# Nanobody design against a DUF503 domain-containing protein

Target, a DUF503 domain-containing protein from Thermoleophilia: MGCGHVGILTVDLHLPVGSSLKAKRKELLRVKSALTRRFACAVAEVDHHELWQRARLTLALVSRTAGESDQRLAEVSRWLHGDEAFQVVGEASEIVAVQAGDA

Starting nanobody, numbered sequentially along the chain: QVQLQESGGGLVQPGGSLRLSCAASGRIYSIYKSSWFRQAPGKEREFVATASRKEGKTFYADSVQGRFTVSRDNAKNTVYLQMNSLKPEDTAVYYCAIVDLLPSGAVRWYWGQGTQVTVSS

Structure prediction before any mutation:
Amino acid sequence: MGCGHVGILTVDLHLPVGSSLKAKRKELLRVKSALTRRFACAVAEVDHHELWQRARLTLALVSRTAGESDQRLAEVSRWLHGDEAFQVVGEASEIVAVQAGDA
Amino acid sequence: QVQLQESGGGLVQPGGSLRLSCAASGRIYSIYKSSWFRQAPGKEREFVATASRKEGKTFYADSVQGRFTVSRDNAKNTVYLQMNSLKPEDTAVYYCAIVDLLPSGAVRWYWGQGTQVTVSS
């Protein structure tokens, strides 16, 4: 019996000098929308809400295989690193598979 | 296995300058970004500067903008941080980080062990 493989990626973002809370909100909305629509990810802002130059996002996606989840996380990470509105200054990932209790 | 070696730290007076170096050894496929972080006693590690491979773009934390300059020498796999107009608040252990872009399209972070910078009169 197969199970789903959940890919989890947490990223720390830093916005450039001259940013504002309004600018941060705009960029985070754009990024969260893209993660949902383009990459089929669930996403939340999980830290640094009060800091206008910092944000931490956690996203998750699910695939049939660990390899597929790993590849999709790599595509998301590369897309984030390529963005010009912010810098990815930290990231951590994990792939989790949970068997439905069939034992 | 990639190893990063920082050097150039030390004790300096306020208003002085230091140049940090970070040399990478081992298999690196394509340096995507090179970054500096720092951690003062009792505080969280914080972002300082990034030199992106793309178009020579650089990125700085607010606290160091205009005083620090990050650069890289791709032929030597070495990253530099020129620190000018140093202040006591810059006292910290400085860490080099390199983001390598693997052939698979994935990125991998490598971290150095840190070098101490102390700004004190």
């Amino acid at each position: 019996m197969g199970c789903g493989h959940v890919g989890i990626l947490t990223v720390d973002l830093h916005l450039p000098v001259g940013s504002s809370l309004k600018a941060k909100r705009k960029e985070l909305l754009r990024v969260k929308s893209a993660l949902t629509r383009r990459f089929a990810c669930a996403v939340a802002e999980v830290d640094h809400h009060e800091l206008w130059q910092r944000a931490r996002l956690t996203l998750a996606l699910v695939s049939r295989t660990a390899g597929e989840s790993d590849q999709r996380l790599a595509e998301v990470s590369r897309w984030l690193h390529g963005d010009e509105a912010f810098q990815v200054v930290g990231e951590a990932s994990e792939i989790v598979a949970v068997q439905a209790g069939d034992a | 296995q990639v190893q990063l070696q920082e050097s150039g730290g030390g004790l300096v007076q306020p208003g002085g300058s230091l140049r940090l170096s970070c040399a990478a050894s081992g298999r690196i496929y394509s340096i995507y970004k090179s970054s500096w972080f720092r951690q003062a006693p009792g505080k969280e590690r914080e972002f300082v500067a990034t030199a992106s491979r793309k178009e020579g773009k650089t990125f700085y934390a607010d606290s160091v903008q205009g005083r620090f300059t990050v650069s890289r020498d791709n032929a030597k796999n070495t990253v530099y941080l020129q620190m000018n107009s140093l202040k006591p608040e810059d006292t910290a252990v400085y860490y080099c980080a390199i983001v390598d872009l693997l052939p698979s399209g994935a990125v991998r972070w490598y971290w150095g062990q840190g070098t101490q910078v102390t700004v004190s009169s």

All structures and binding outcomes here were predicted by modelling, not measured.

Round 1. The opening swaps were p.Thr50Val + p.Leu101Met. Binder Thr50, in CDR2, rested on target Gln87, and Leu101, in CDR3, on target Arg78. The variant was predicted to roughly match the starting design, which remained the current lead. Both new residues kept the same partners, suggesting that these contacts tolerated side chains of similar size.

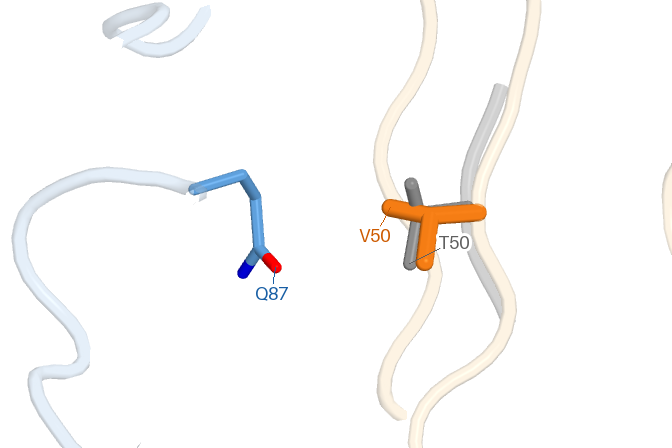
p.Thr50Val beside target Gln87, with the old side chain gray, the new one orange and target residues blue. Throughout, dashed lines are the polar contacts of just the one model drawn; the text goes by what most predictions agree on, which may be fewer bonds.

Round 2. In CDR3, p.Gly105Phe + p.Ala106Leu replaced a glycine whose backbone hydrogen-bonded to target Arg78 and an alanine that grazed target Ala74 and Arg78. Of the two designs, the current lead was by far the better predicted binder. The variant had no reliable placement. Added bulk may have crowded the target's helix, though neither swap could be singled out.

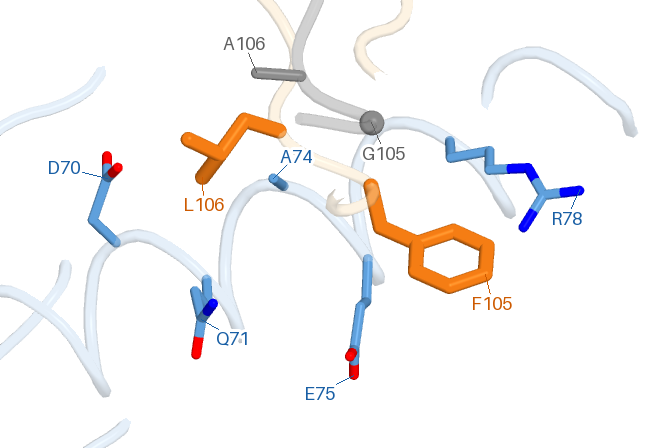
p.Gly105Phe + p.Ala106Leu near target Ala74, Glu75 and Arg78.

Round 3. The swap p.Phe59Leu removed a CDR2 ring that lay against target Pro16 and Gln87. Predicted binding was far lower, and the model could not settle on a docked arrangement. Leucine is also hydrophobic, so the site probably needed the broad, flat face of an aromatic ring.

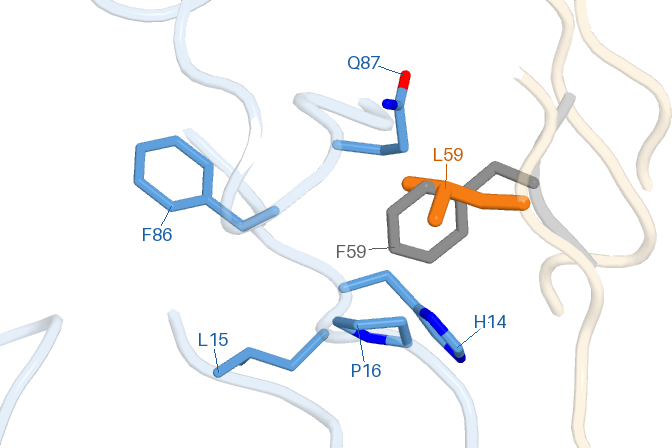
p.Phe59Leu, overlaid on the earlier design's pose, near target Pro16 and Gln87.

Round 4. Next came p.Tyr32Gln + p.Trp109His. Tyr32, in CDR1, leaned on target His81. Trp109, in CDR3, covered target His81, Val88, Val89 and Glu91 and hydrogen-bonded to Glu91. The variant showed a large loss in predicted affinity, and its position on the target was uncertain. Both swaps stripped nonpolar surface from around His81, so either could have been responsible.

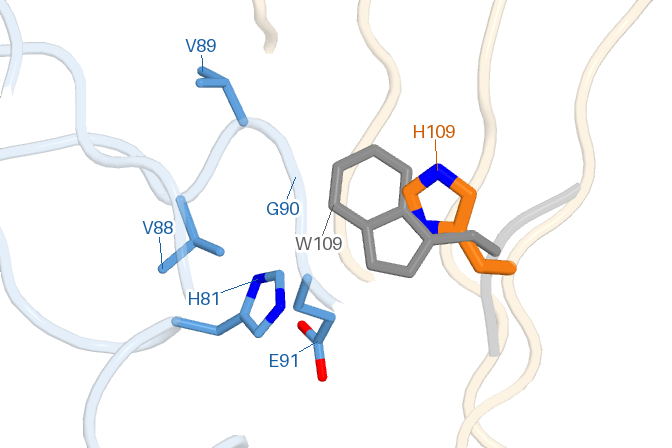
p.Trp109His, overlaid on the earlier design's pose, near target His81, Val88, Val89 and Glu91.

Round 5. The pair p.Lys33Tyr + p.Ala106Leu altered CDR1 and CDR3. Lys33 lay along target His81 and hydrogen-bonded to its backbone and to target Gln87, while Ala106 only brushed the helix. The modelled complex was much weaker, with no trustworthy geometry. A rigid tyrosine may have been unable to reproduce lysine's bonds, but Leu106, shared with round 2, was also a suspect.

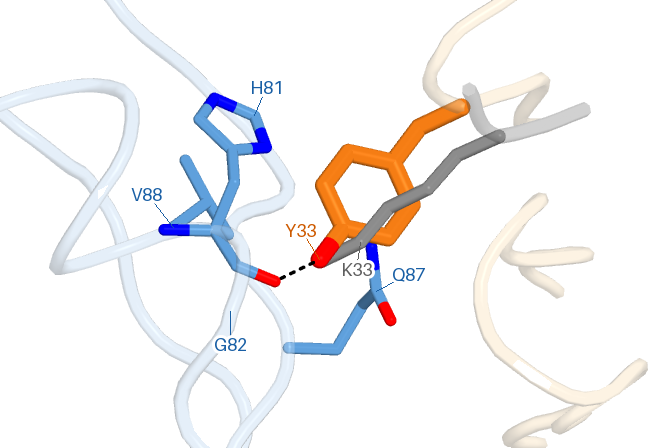
p.Lys33Tyr near target His81, Gly82 and Gln87.

Round 6. With p.Lys33Leu + p.Val107Thr, the same hydrogen-bonding lysine was changed along with a CDR3 valine that touched target His81. Together they were predicted to impair binding severely, and no dependable complex emerged. Leucine's side chain cannot donate hydrogen bonds and threonine is more polar than valine, so both were plausible causes.

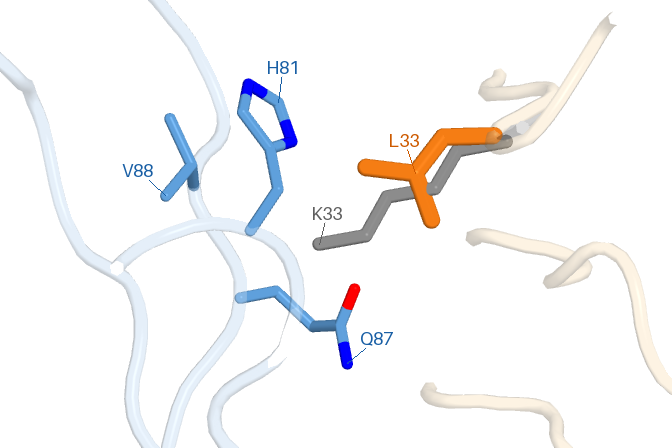
p.Lys33Leu, overlaid on the earlier design's pose, near target His81, Gln87 and Val88.

Round 7. The single swap p.Tyr32Lys replaced the CDR1 ring resting on target His81. This binder was predicted to underperform the current lead by a wide margin, and could not be placed with confidence. A flexible, charged chain probably made a poor cover for the histidine, particularly with positive target Arg78 nearby.

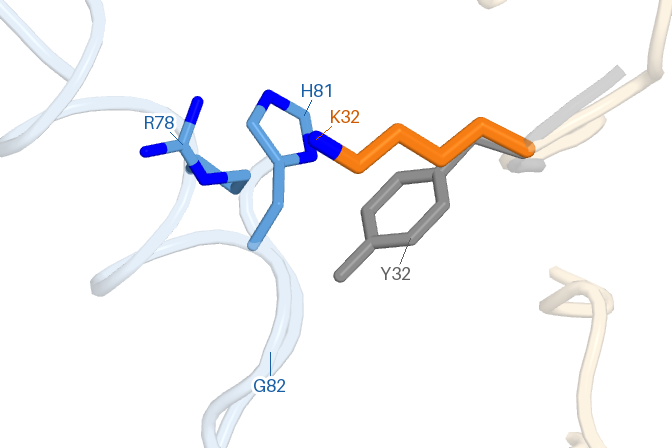
p.Tyr32Lys, overlaid on the earlier design's pose, near target Arg78 and His81.

Round 8. The swaps p.Phe59Tyr + p.Ala106Ser added hydroxyls to the ring on target Pro16 and Gln87 and to the alanine skimming target Ala74 and Arg78. Between variant and current lead, the better predicted binder was the lead. The variant's docking was unresolved. Burying a hydroxyl without a partner is costly, which might have applied at either site.

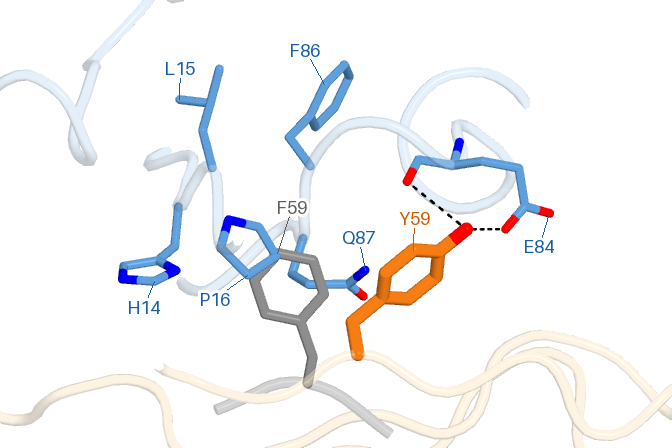
p.Phe59Tyr near target His14, Pro16, Phe86 and Gln87.

Round 9. In p.Lys33Thr + p.Ser52Arg, the lysine bonded to target His81 and Gln87 was changed together with a CDR2 serine that had no consistent target contact. Predicted binding was far higher, and the variant became the current lead. Thr33 hardly reached Gln87, but Arg52 hydrogen-bonded to the backbone of target His81, Asp83 and Phe86. Arginine's forked tip suits the carbonyls exposed where a helix ends in a loop. It seemed to take over lysine's job, perhaps using room freed by threonine, although this round could not divide the credit.

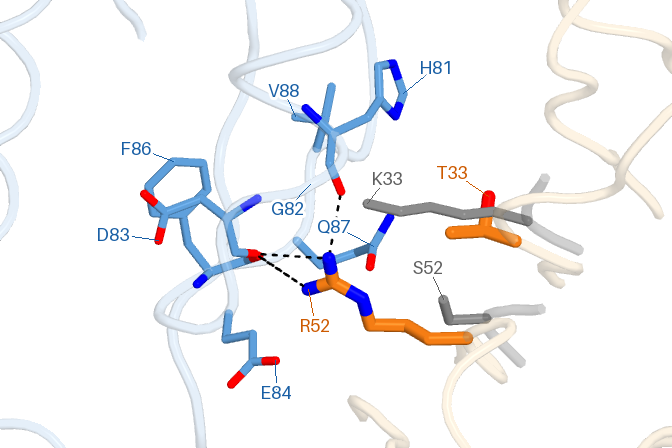
p.Ser52Arg and p.Lys33Thr near target His81, Asp83, Phe86 and Gln87.

Round 10. The swap p.Lys54Tyr replaced a CDR2 lysine that formed a salt bridge with target Glu84. The variant showed a loss in predicted affinity relative to the current lead. Tyr54 found no lasting contact, suggesting that this acidic loop residue was better served by a positive charge than by a neutral ring.

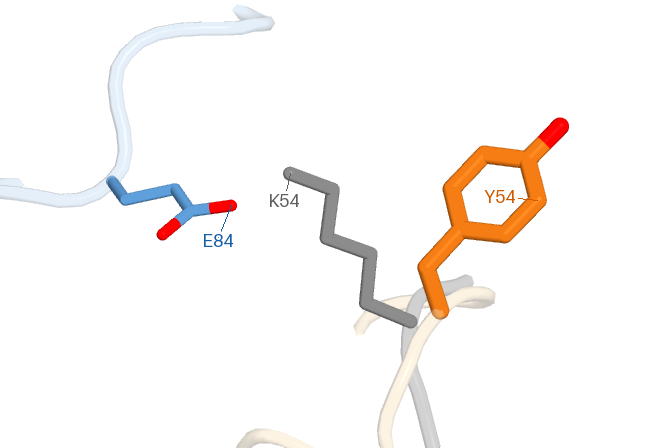
p.Lys54Tyr near target Glu84.

Round 11. With p.Tyr32Ile, the tyrosine against target His81 was changed again. The modelled complex was tighter, and this design became the current lead. Ile32 still sat on His81, while binder Glu55 came near the like-charged target Glu84. The contacts did not explain the gain. Set beside the glutamine and lysine variants, the result suggested that position 32 favored nonpolar packing without needing a ring.

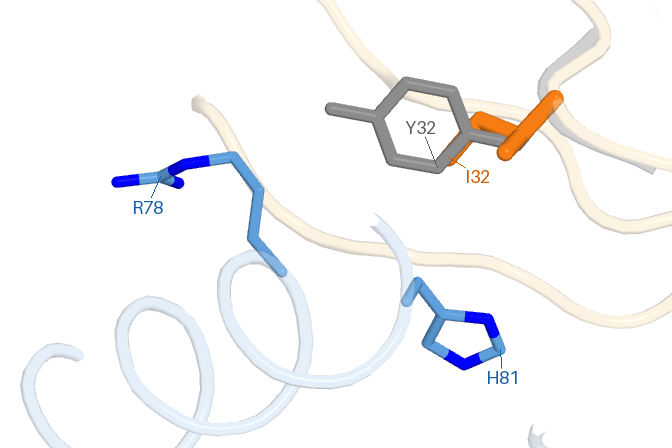
p.Tyr32Ile near target Arg78 and His81.

Round 12. The reversion p.Arg52Ser removed an arginine that, in the current lead's model, hydrogen-bonded to target Gln87. It was predicted to impair binding. Ser52 made no regular contact, presumably being too short. Binder Lys54 settled against target Glu84 and Glu55 was no longer close to it, yet this did not compensate. Because Thr33 stayed in place, the comparison isolated a contribution from Arg52.

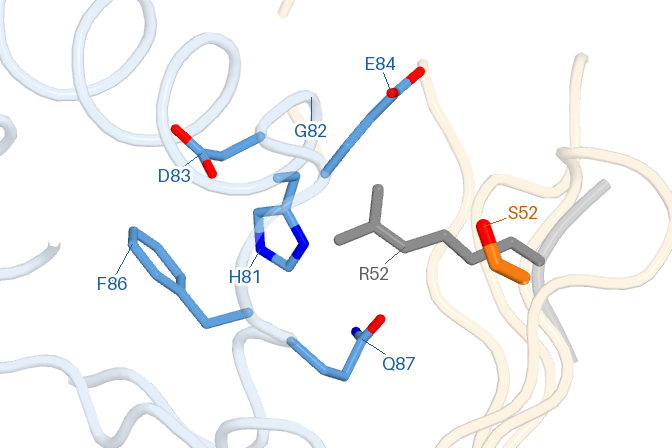
p.Arg52Ser near target His81, Asp83, Phe86 and Gln87.

Round 13. The pair p.Arg52Ser + p.Val107Leu changed the arginine bonded to target Gln87 and the valine now resting on target Arg78 and His81. This binder was predicted to underperform the current lead. Leu107 extended the helix contact to target Ser77 and binder Glu55 again left Glu84, but Ser52 had no partner. The outcome resembled that of the reversion alone, so the missing arginine was the likely cause.

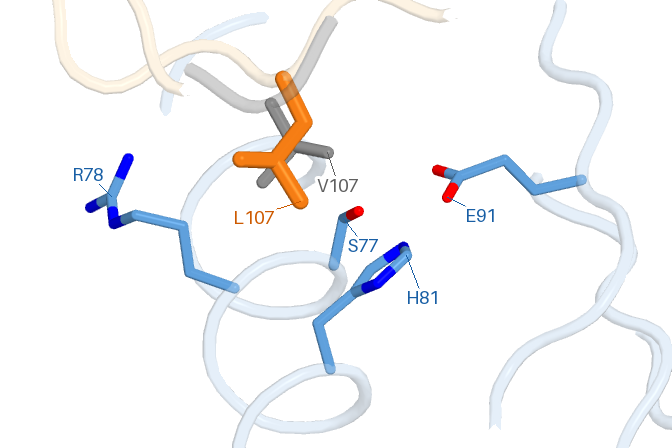
p.Val107Leu near target Ser77, Arg78 and His81.

Round 14. In p.Arg52Ser + p.Val99Leu, the arginine on target Gln87 was exchanged along with a CDR3 valine touching target His81. Of the two designs, the current lead was much the better predicted binder, and the variant lacked a credible pose. The drop exceeded that for the reversion alone, hinting that leucine fitted badly beside His81 at position 99.

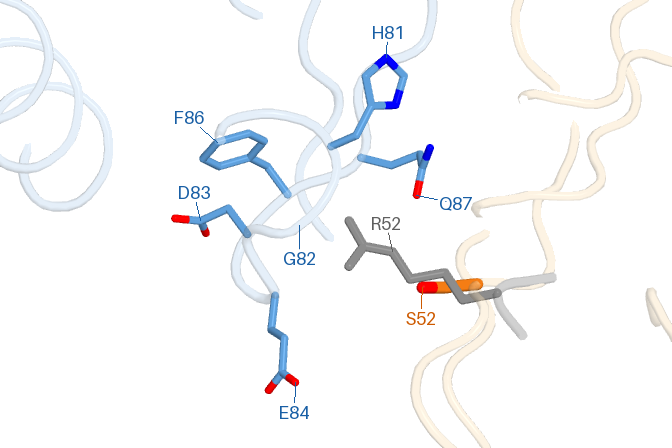
p.Arg52Ser, overlaid on the earlier design's pose, near target His81, Asp83, Phe86 and Gln87.

Round 15. The swaps p.Ser30Gly + p.Val107Leu involved a CDR1 serine with no stable target contact and the valine on target Arg78 and His81. Predicted binding was higher, and both were carried forward into the current lead. Gly30 also stayed clear of the target, while Leu107 reached Ser77 as well as Arg78 and His81. Wider coverage of the helix was a plausible reason, but glycine might have helped by relaxing CDR1, and neither swap was tested alone.

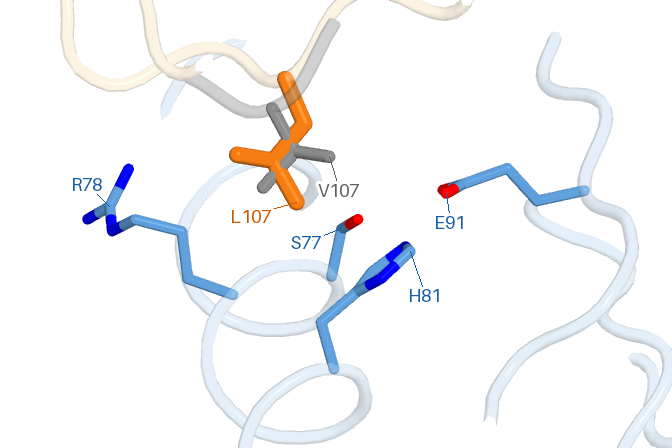
p.Val107Leu beside target Ser77, Arg78, His81 and Glu91.

Round 16. The pair p.Phe59Asp + p.Gly105Glu replaced the ring now spanning target His14, Pro16, Phe86 and Gln87 and the glycine whose backbone bonded to target Arg78. The variant showed a large loss in predicted affinity. Glu105 kept that bond and added packing and a salt bridge with Arg78. Asp59 hydrogen-bonded to His14 and touched Pro16, but left Phe86 and Gln87. Binder Arg52 also lost its bond to the His81 backbone, binder Lys57 its packing on target Glu84, and binder Glu44 its salt bridge with target Arg54. Given round 3, losing the ring probably mattered, though Glu105 could have contributed.

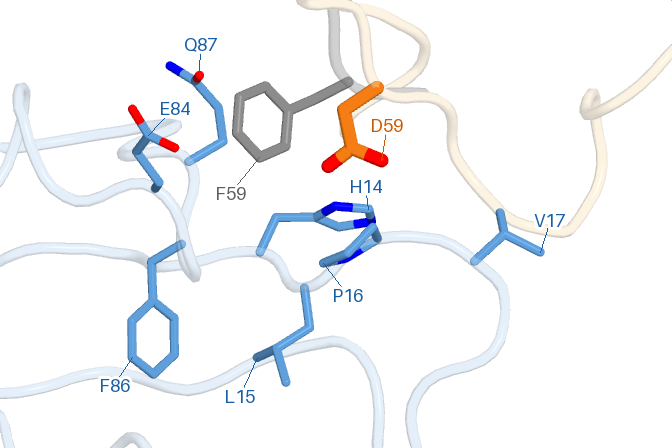
p.Phe59Asp near target His14, Pro16, Phe86 and Gln87.

Round 17. The swap p.Arg52Gln changed the residue now hydrogen-bonded to target Gln87 and to the backbone of target His81, Asp83 and Phe86. The modelled complex was far weaker. Gln52 kept only the Gln87 bond, and binder Lys57 slipped off target Glu84. Like serine, glutamine apparently lacked the reach and the charged, multi-donor tip needed to engage that backbone.

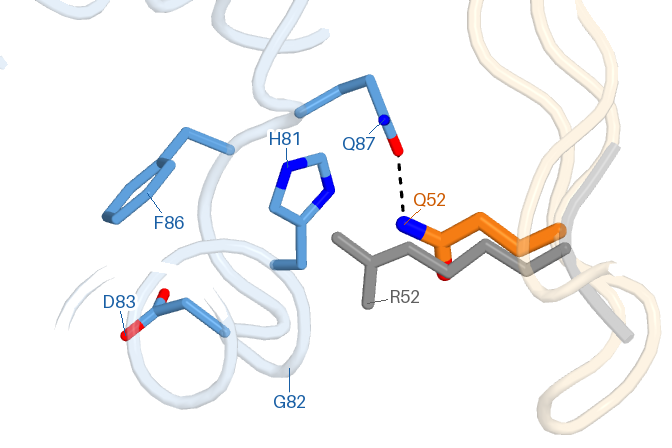
p.Arg52Gln near target His81, Asp83, Phe86 and Gln87.

Round 18. With p.Gly105Ile, a side chain was added where the binder's backbone bonded to target Arg78. This was predicted to impair binding. Ile105 retained the bond and lay against Arg78, but binder Tyr60 lost a backbone hydrogen bond to target His14. A side chain here may have strained the loop or shifted the binder, which would also fit the phenylalanine and glutamate variants.

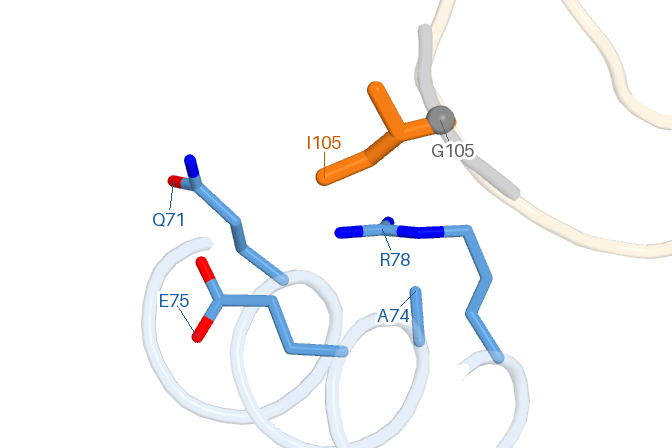
p.Gly105Ile near target Ala74, Glu75 and Arg78.

The best design overall came from round 15 and carried p.Ser30Gly + p.Tyr32Ile + p.Lys33Thr + p.Ser52Arg + p.Val107Leu. It had a confidently modelled interface and was predicted to bind far better than the start.

Final sequence: QVQLQESGGGLVQPGGSLRLSCAASGRIYGIITSSWFRQAPGKEREFVATARRKEGKTFYADSVQGRFTVSRDNAKNTVYLQMNSLKPEDTAVYYCAIVDLLPSGALRWYWGQGTQVTVSS

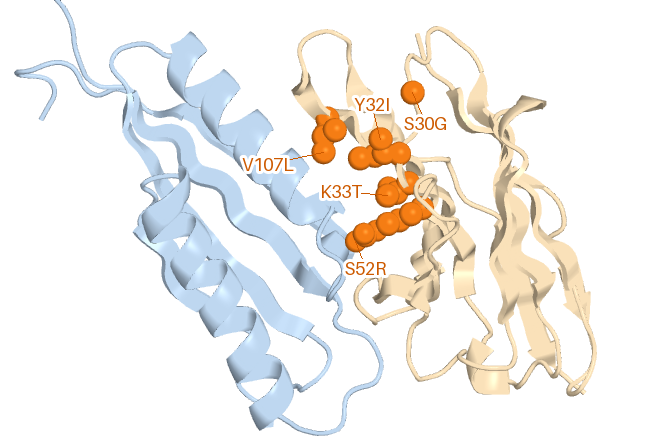
The whole final complex, with the target pale blue, the binder pale orange and side chains that differ from the start as orange spheres.

On the target's helix, the predictions favored nonpolar side chains around His81, supplied by binder Ile32, Val99, Leu107 and Trp109. Trp109 also hydrogen-bonded to target Glu91 and joined framework Phe37 and Phe47 on target Val89. Next to target Arg78, glycine was preferred at binder position 105, bonding through its backbone.

In the loop after the helix, the predictions favored a long, positive hydrogen-bond donor. Binder Arg52, accompanied by the small Thr33, engaged the target backbone at His81, Asp83 and Phe86 and also bonded to Gln87. Target Glu84 suited a nearby lysine, with binder Lys57 forming the salt bridge in the final model. The patch formed by target His14, Pro16, Phe86 and Gln87 was best served by phenylalanine at binder position 59.

The predictions argued against lysine at binder position 32, serine or glutamine at 52, tyrosine at 54, leucine at 59 and isoleucine at 105. Evidence against other replacements at 59 and 105, larger residues at 99 and 106, and histidine at 109 came only from paired swaps. Above all, the predictions favored preserving the Arg52 bonds and the Phe59 ring, and new contacts elsewhere did not make up for losing either.